The target is a DUF3151 domain-containing protein from Actinomycetes, or possibly one domain of it.

Target sequence: MESYAYARTGYHRGLDALRRSGWKGHGPVPWEHEPNRGFLRALHALARAAQAIGEQDEYERCTQFLKDSSPAAAQTLG

The binder is a nanobody, with starting sequence: QVQLVESGGGLVQPGGSLRLSCAASGFTIKYYNMAWFRQAPGKEREGVSWLFERQGYETYVDSVKDRFTISRHNANNTVYLQMNMLKPEDTAIYYCAASEDKGFDEGEEAYDYWGQGTQVTVSS

Structure prediction before any mutation:
């Protein structure tokens, strides 16, 4: 598992890219759209990293954000 | 009663550091977007740093990148702005703001609650 700091850097870059494309920070990020998968994987990795260091609130935020953004990704990445 | 109270401002020499605090009461910052804005004499108020809570994402105006760090401490309901490598151009009243919005809106129009401001003066 990547350290939390490394996972957060990748996640932040993914969000930078989504913001540049016009995403408002909420709403669907479909898993079936291949360019979204980097962000969705980074968000999943961040959730796992937060869990590993006992940051329960961060783990819950990330997990819920993943489910809200892409139920398909949440299912696939488990 | 919702209230934001800034502190930590003061006079500092160029290259110095200050840490601003924004203590919130009447609501829990954990669920809000938080931001710092500043207004220099004779200028319009501008955004400095934003913390987008739902996305766990922070960003900065270009002029302060790598020098300023926004953070929060949920247990004491406080947001911080660590300001390093301060320049005379950073002289301004700094305001803390909070938004119920769930997106990436950076404009002051998106912010519902405001503090009274704290003066930061960087004197050469």
């Amino acid at each position: 598992m990547e350290s939390y700091a490394y996972a957060r850097t990748g996640y932040h870059r993914g969000l930078d890219a989504l913001r540049r494309s016009g995403w408002k920070g909420h709403g669907p990020v479909p898993w079936e759209h291949e360019p979204n998968r980097g962000f969705l994987r980074a968000l999943h990795a961040l959730a796992r990293a937060a869990q590993a260091i006992g940051e329960q609130d961060e783990y819950e935020r990330c997990t819920q954000f993943l489910k809200d953004s892409s139920p398909a990704a949440a299912q696939t990445l488990g | 009663q919702v209230q934001l109270v800034e502190s930590g401002g003061g006079l500092v020499q160029p290259g110095g550091s200050l840490r601003l605090s924004c203590a919130a009461s009447g609501f829990t910052i954990k669920y809000y977007n938080m931001a710092w804005f500043r207004q220099a004499p004779g200028k319009e108020r501008e955004g400095v740093s934003w913390l987008f809570e739902r996305q766990g994402y922070e960003t900065y105006v270009d002029s302060v990148k790598d020098r300023f760090t926004i953070s929060r401490h949920n247990a004491n309901n406080t947001v911080y702005l660590q300001m390093n490598m301060l320049k005379p151009e950073d002289t301004a009243i700094y305001y803390c703001a909070a938004s119920e919005d769930k997106g990436f809106d950076e404009g002051e129009e998106a912010y519902d609650y405001w503090g009274q401001g704290t003066q930061v003066t960087v004197s050469s």

The site combines helical residues, including Arg8, His12, Leu15, Asp16, Arg19, Arg61 and Phe65, with a loop from Trp23 to His26. Numbering runs sequentially along each chain rather than by an antibody scheme. Nothing here is measured in a lab: both the structures and the outcomes are computed. Each round alters the baseline, the best design so far.

## Round 1

Q: The binder's Gly56, in CDR2, makes a backbone hydrogen bond to target Arg8, while Gly107, in CDR3, has no lasting contact. What do G56N and G107A do together?

A: Predicted affinity rises sharply, and both enter the baseline. Asn56 keeps the backbone bond, hydrogen-bonds to target Glu58 and rests against target Arg61. Ala107 makes no steady contact. Elsewhere, binder Arg54 loses its salt bridge to target Asp68, and binder Lys30 its packing against target Asp57. The new amide is the likelier cause, though Ala107 might help by stiffening its loop.

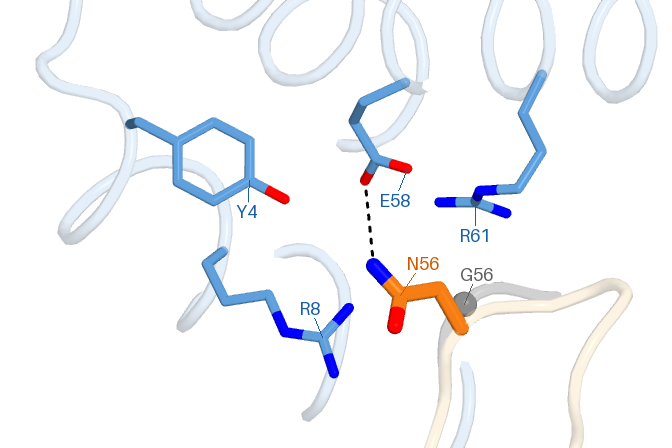
G56N near target Arg8, Glu58 and Arg61, with the old side chain gray, the new one orange and target residues blue. Here and below, any dashes link polar atoms that lie close in one sampled model; the text goes by what most predictions agree on, which may be fewer bonds.

## Round 2

Q: Binder Gln55 (CDR2) makes backbone hydrogen bonds to target Tyr11 and Arg61, bonds to the Gly25 backbone and leans on Phe65. Binder Gly103 (CDR3) grazes target Lys24 and His26. How do Q55V and G103Y fare?

A: The pair is strongly disfavored by the calculation, which finds no reliable binding pose. Valine may be too short for its place, or tyrosine too bulky. The baseline stands.

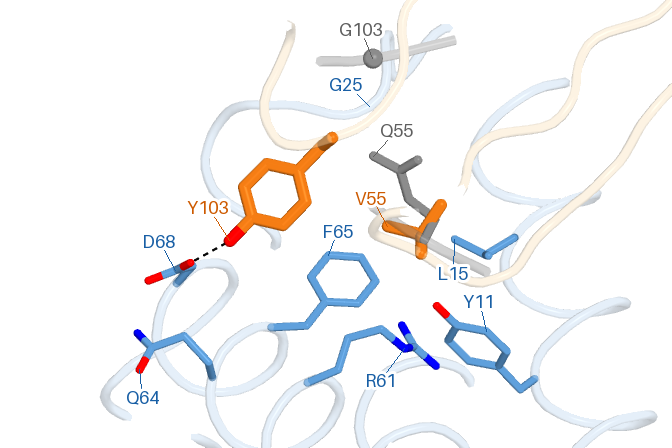
Q55V and G103Y, with target Tyr11, Gly25, Arg61 and Phe65.

## Round 3

Q: In CDR2, Tyr57 lies across target His12, Leu15, Asp16 and Arg19, hydrogen-bonding to the last two. Binder Glu58 forms a salt bridge with target Arg8 and a backbone bond to His12. What follows from Y57W and E58T?

A: A large predicted loss, so neither is kept. The complex cannot be modelled with confidence. Removing both a hydroxyl and a charge plausibly weakens the hold on this helix, but their shares are unknown.

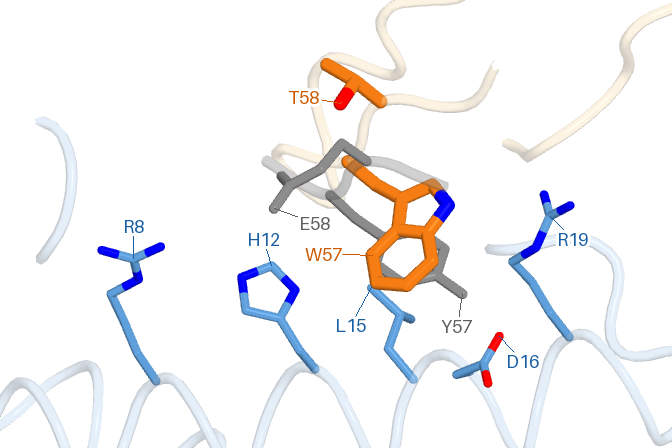
Y57W and E58T beside target Arg8, His12, Leu15, Asp16 and Arg19.

## Round 4

Q: Binder Glu106, in CDR3, forms a salt bridge with target Arg19. What happens when E106D shortens it by one carbon?

A: The substitution is predicted to improve binding and joins the baseline. Asp106 keeps the bridge, and binder Phe52 now also meets Arg19. A shorter acid may hold the same charge pair with less flexibility to give up.

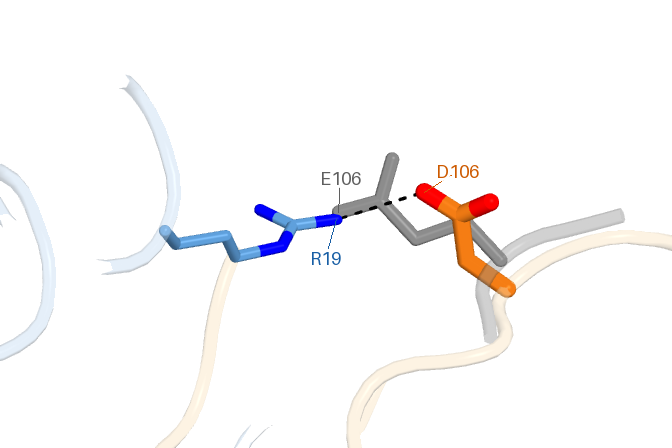
E106D next to target Arg19.

## Round 5

Q: Binder Gly103 only brushes the target loop at Lys24, Gly25 and His26. What does G103T do?

A: Predicted affinity falls, and glycine stays. Thr103 does press against target His26, but the loop may need glycine's small size or backbone freedom more than an extra contact.

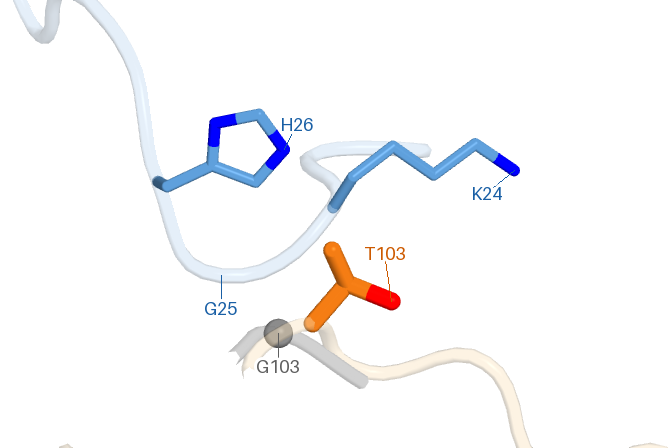
G103T facing target Lys24, Gly25 and His26.

## Round 6

Q: Binder Glu58 pairs with target Arg8 and bonds through its backbone to His12, while its CDR2 neighbor Thr59 hardly reaches target Arg19. What is the effect of E58S and T59H?

A: They are predicted to impair binding severely and are dropped. Ser58 keeps the backbone bond but loses the salt bridge. His59 touches and hydrogen-bonds to Arg19, which binder Phe52 no longer meets. The missing charge pair is a likely cost, though histidine may contribute.

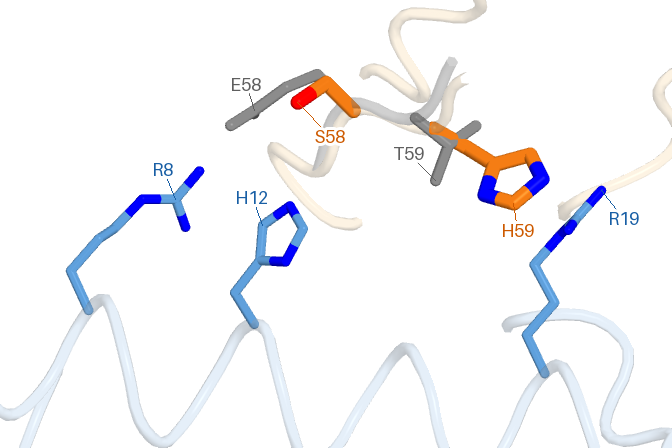
E58S and T59H with target Arg8, His12 and Arg19.

## Round 7

Q: Binder Lys30, in CDR1, forms a salt bridge with target Asp57, and binder Thr59 skims target Arg19. How are K30N and T59W judged?

A: The calculation disfavors them, leaving the baseline unchanged. Asn30 has no steady partner, while Trp59 lies against target Asp16 and Arg19. The lost bridge, the added bulk or both could be responsible.

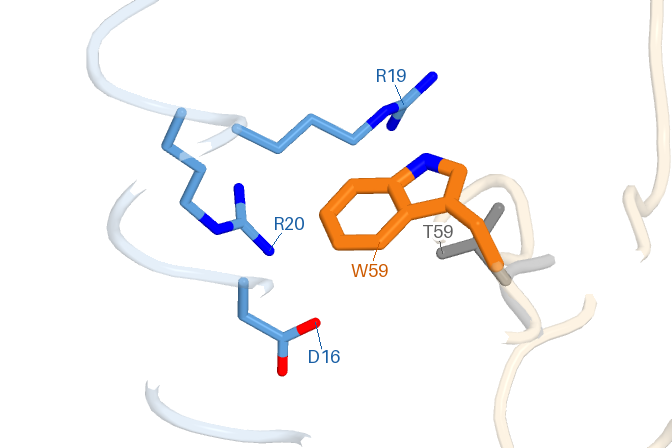
T59W near target Asp16, Arg19 and Arg20.

## Round 8

Q: Binder Thr59 still makes only glancing contact with target Arg19. What does T59M do on its own?

A: The result is a predicted loss, so threonine remains. Met59 settles against Arg19 and binder Tyr57 gains a hydrogen bond to it, but the arginine loses its contact with binder Phe52 and its salt bridge to Asp106. A larger side chain here seems to disturb Arg19's other partnerships.

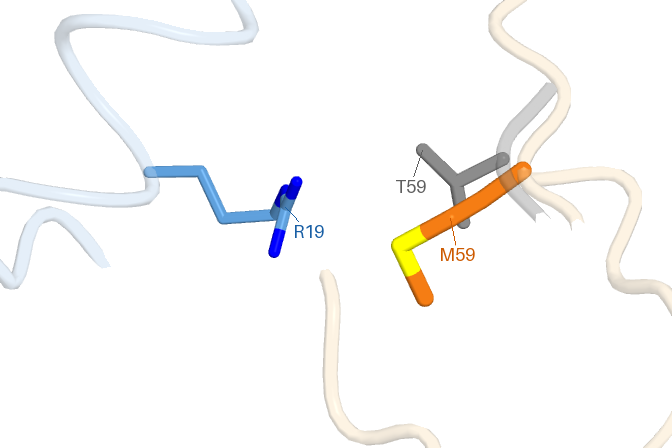
T59M beside target Arg19.

## Round 9

Q: Binder Gln55 contacts target Tyr11, Gly25, Arg61 and Phe65, and binder Asn56 contacts target Arg8, Glu58 and Arg61. What comes of Q55Y with N56A?

A: Predicted affinity falls steeply, and both are discarded. Tyr55 loses the bond to Gly25 but keeps the other contacts, while Ala56 retains only the backbone bond to Arg8. Binder Phe104 gains target Leu15, but binder Phe52 leaves Arg19 and binder Arg54 loses its backbone bond to Arg61. Losing the Asn56 amide would fit round 1, although tyrosine may also be too large.

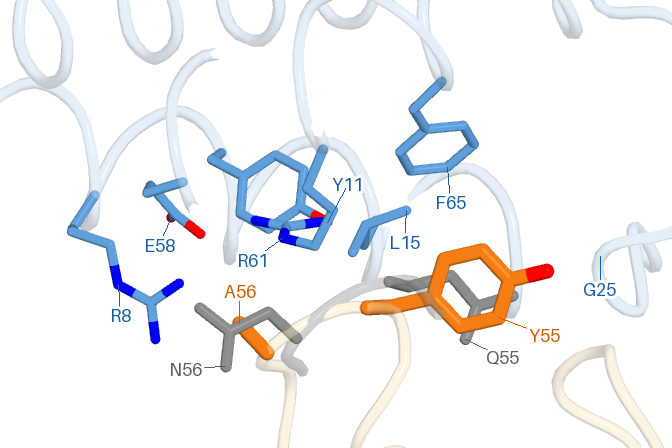
Q55Y and N56A among target Arg8, Tyr11, Gly25, Glu58, Arg61 and Phe65.

## Round 10

Q: Binder Phe104, in CDR3, nestles against target Arg19, Trp23, Lys24 and Gly25, with a backbone-to-backbone hydrogen bond to Lys24. How does F104L compare?

A: It is predicted to impair binding and is not kept. Leu104 has the same partners. Elsewhere, binder Tyr57, Thr59 and Asp105 gain contacts, while Gln55 loses its bond to target Gly25. The contacts give no clear explanation, but a flat ring may fit this surface more closely.

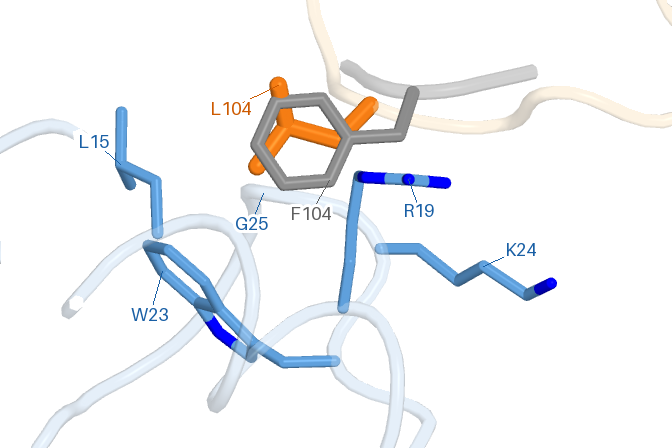
F104L against target Arg19, Trp23, Lys24 and Gly25.

## Round 11

Q: Binder Tyr57 covers target His12, Leu15, Asp16 and Arg19 and hydrogen-bonds to Asp16. What does Y57L do?

A: The calculation disfavors it heavily and yields no dependable pose, so tyrosine stays. Leucine has neither the broad ring nor a hydrogen-bonding group, and this partly polar patch probably rewards both.

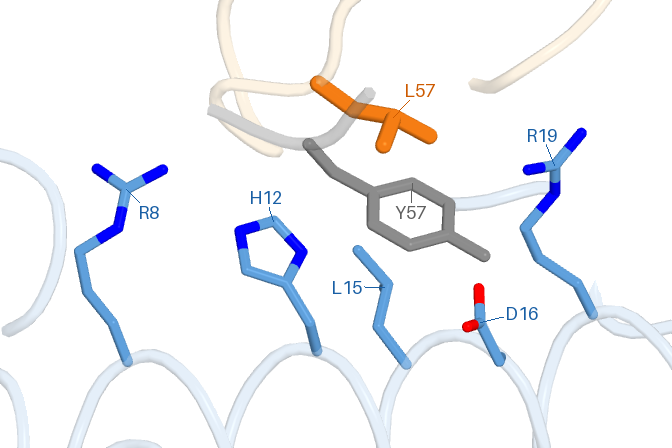
Y57L by target His12, Leu15, Asp16 and Arg19.

## Round 12

Q: Binder Ile29, in CDR1, has no lasting target contact. Binder Gln55 hydrogen-bonds to target Tyr11, Arg61 and Gly25 and leans on Phe65. What do I29S and Q55L bring?

A: A predicted gain, and both pass into the baseline. Leu55 keeps the backbone bonds to Tyr11 and Arg61 and sits against both Trp23 and Phe65. Binder Arg54 takes over the bond to Gly25, while Phe52 leaves target Arg19. A medium-sized hydrophobic side chain likely suits these aromatic neighbors. Ser29 makes no steady contact, but an indirect contribution remains possible.

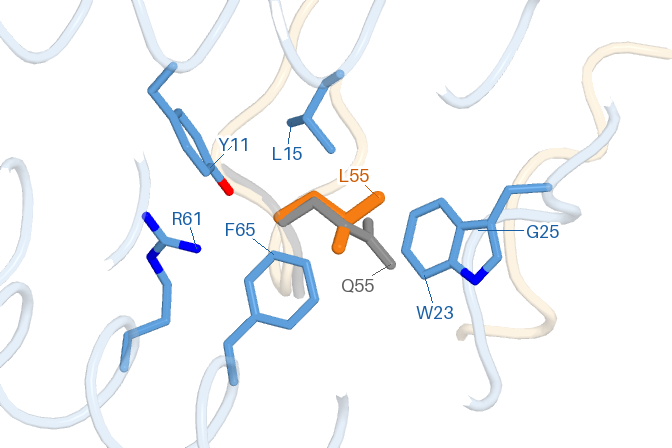
Q55L among target Tyr11, Trp23, Gly25, Arg61 and Phe65.

## Round 13

Q: Binder Arg54 (CDR2) bonds to the target's Gly25 backbone and, through its own backbone, to Arg61. Binder Asn56 engages target Arg8, Glu58 and Arg61. What happens with R54N and N56P?

A: Predicted affinity falls sharply, with no trustworthy pose, and the baseline holds. Proline removes both the side-chain amide and the backbone NH and restricts the loop, while Asn54 may not reach Gly25. Either could account for the result.

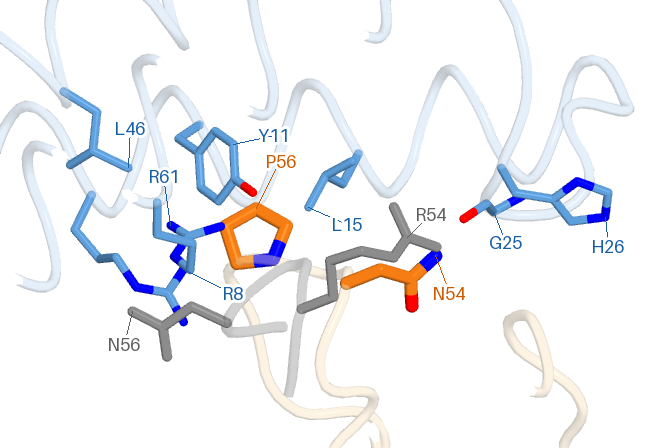
R54N and N56P laid onto the baseline's pose, near target Arg8, Gly25 and Arg61.

## Round 14

Q: Binder Tyr57 now rests on target His12, Leu15 and Asp16, still hydrogen-bonding to Asp16. How does Y57D fare?

A: It is disfavored by the calculation and set aside. Binder Asp57 touches His12 and Leu15 and hydrogen-bonds to His12, but puts a negative charge near Asp16. The backbone bond to His12 shifts from binder Glu58 to Asn56, and binder Phe104 gains Leu15. Repulsion and the missing ring probably outweigh the additions.

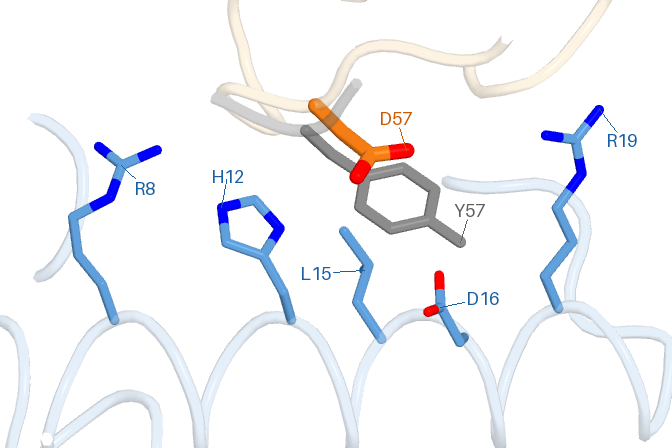
Y57D near target His12, Leu15 and Asp16.

## Round 15

Q: Binder Phe104 fits against target Arg19 and the loop from Trp23 to Gly25. What is the effect of F104W?

A: A predicted loss follows, and phenylalanine is retained. Trp104 keeps every contact and adds a hydrogen bond to the target's Trp23 backbone, so the contacts do not explain the result. With leucine also disfavored, this spot may be sensitive to size and shape.

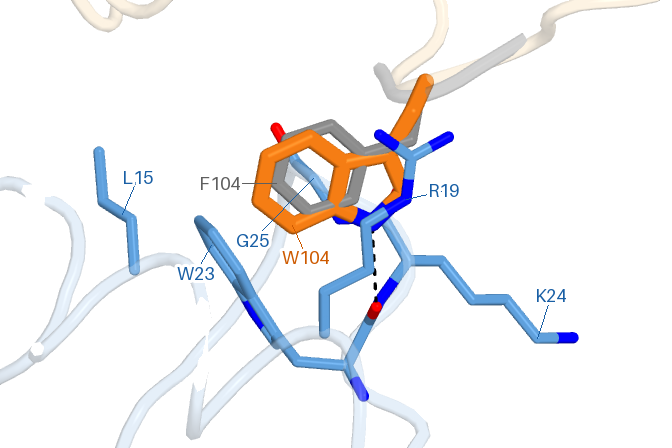
F104W against target Arg19, Trp23, Lys24 and Gly25.

## Round 16

Q: Binder Gly103 lightly touches target Lys24, Gly25 and His26. What does G103L do?

A: It is predicted to impair binding greatly, so the baseline keeps glycine. Leu103 meets target His26, while binder Leu55 loses contact with target Trp23. As with threonine, a side chain here may unsettle the fit against the target loop.

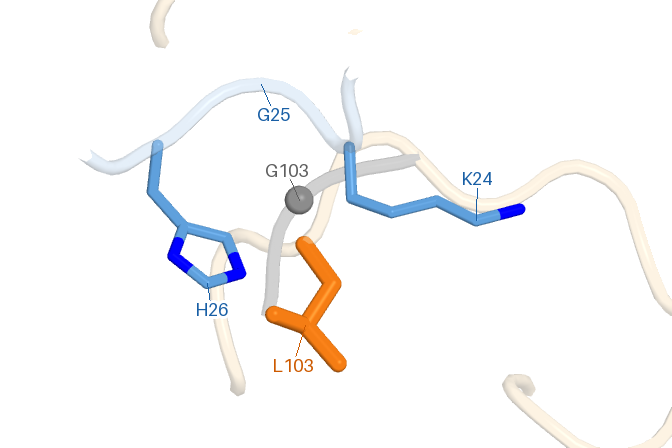
G103L facing target Lys24, Gly25 and His26.

## Round 17

Q: Binder Tyr57 spans target His12, Leu15 and Asp16, with a hydrogen bond to Asp16. What comes of Y57E?

A: Predicted affinity falls, and the substitution is dropped. Glu57 bonds to His12 and touches Leu15, again placing like charge near Asp16. Binder Tyr31, Asn56 and Phe104 gain contacts, but binder Leu55, Asn56 and Glu58 lose their backbone bonds to target Arg61, Arg8 and His12, respectively. The longer acid apparently shares aspartate's drawbacks.

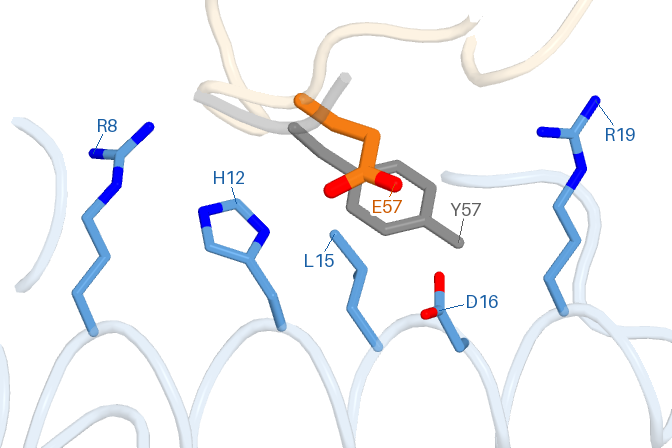
Y57E near target Arg8, His12, Leu15 and Asp16.

## What the target wants

The best design is the baseline from round 12, carrying I29S, Q55L, G56N, E106D and G107A. It shows a large predicted gain over the start, with a confidently modelled interface.

Final sequence: QVQLVESGGGLVQPGGSLRLSCAASGFTSKYYNMAWFRQAPGKEREGVSWLFERLNYETYVDSVKDRFTISRHNANNTVYLQMNMLKPEDTAIYYCAASEDKGFDDAEEAYDYWGQGTQVTVSS

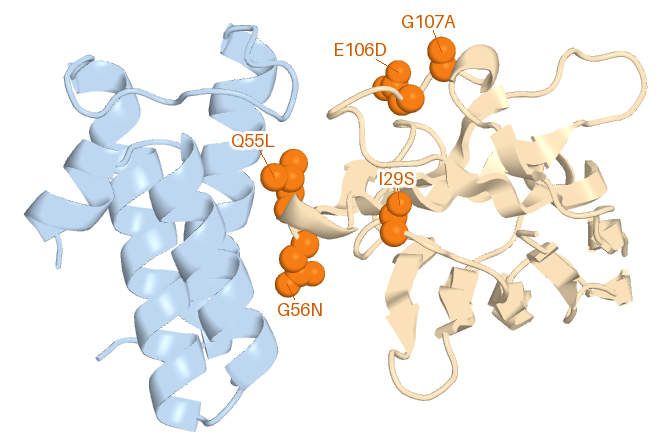
The whole final complex, target pale blue and binder pale orange, with side chains that differ from the start as orange spheres.

The predictions favor an interface carried by binder positions 54 to 58, 104 and 106. In CDR2, they favor a run of backbone hydrogen bonds, with Arg54 reaching target Gly25, hydrophobic Leu55 against Trp23 and Phe65, an amide at 56 for target Glu58, and an acid at 58 for target Arg8. Those four preferences come from paired substitutions and are less certain individually. Single substitutions support tyrosine at 57, over target His12, Leu15 and Asp16, phenylalanine at 104 against the target loop, and the short acid Asp106 for target Arg19.

The predictions disfavor negative charge or leucine at binder position 57, a longer side chain at 59, replacing Gly103, and exchanging Phe104 for leucine or tryptophan. Several of these add contacts yet lower predicted affinity, so a new contact is best judged by what it displaces.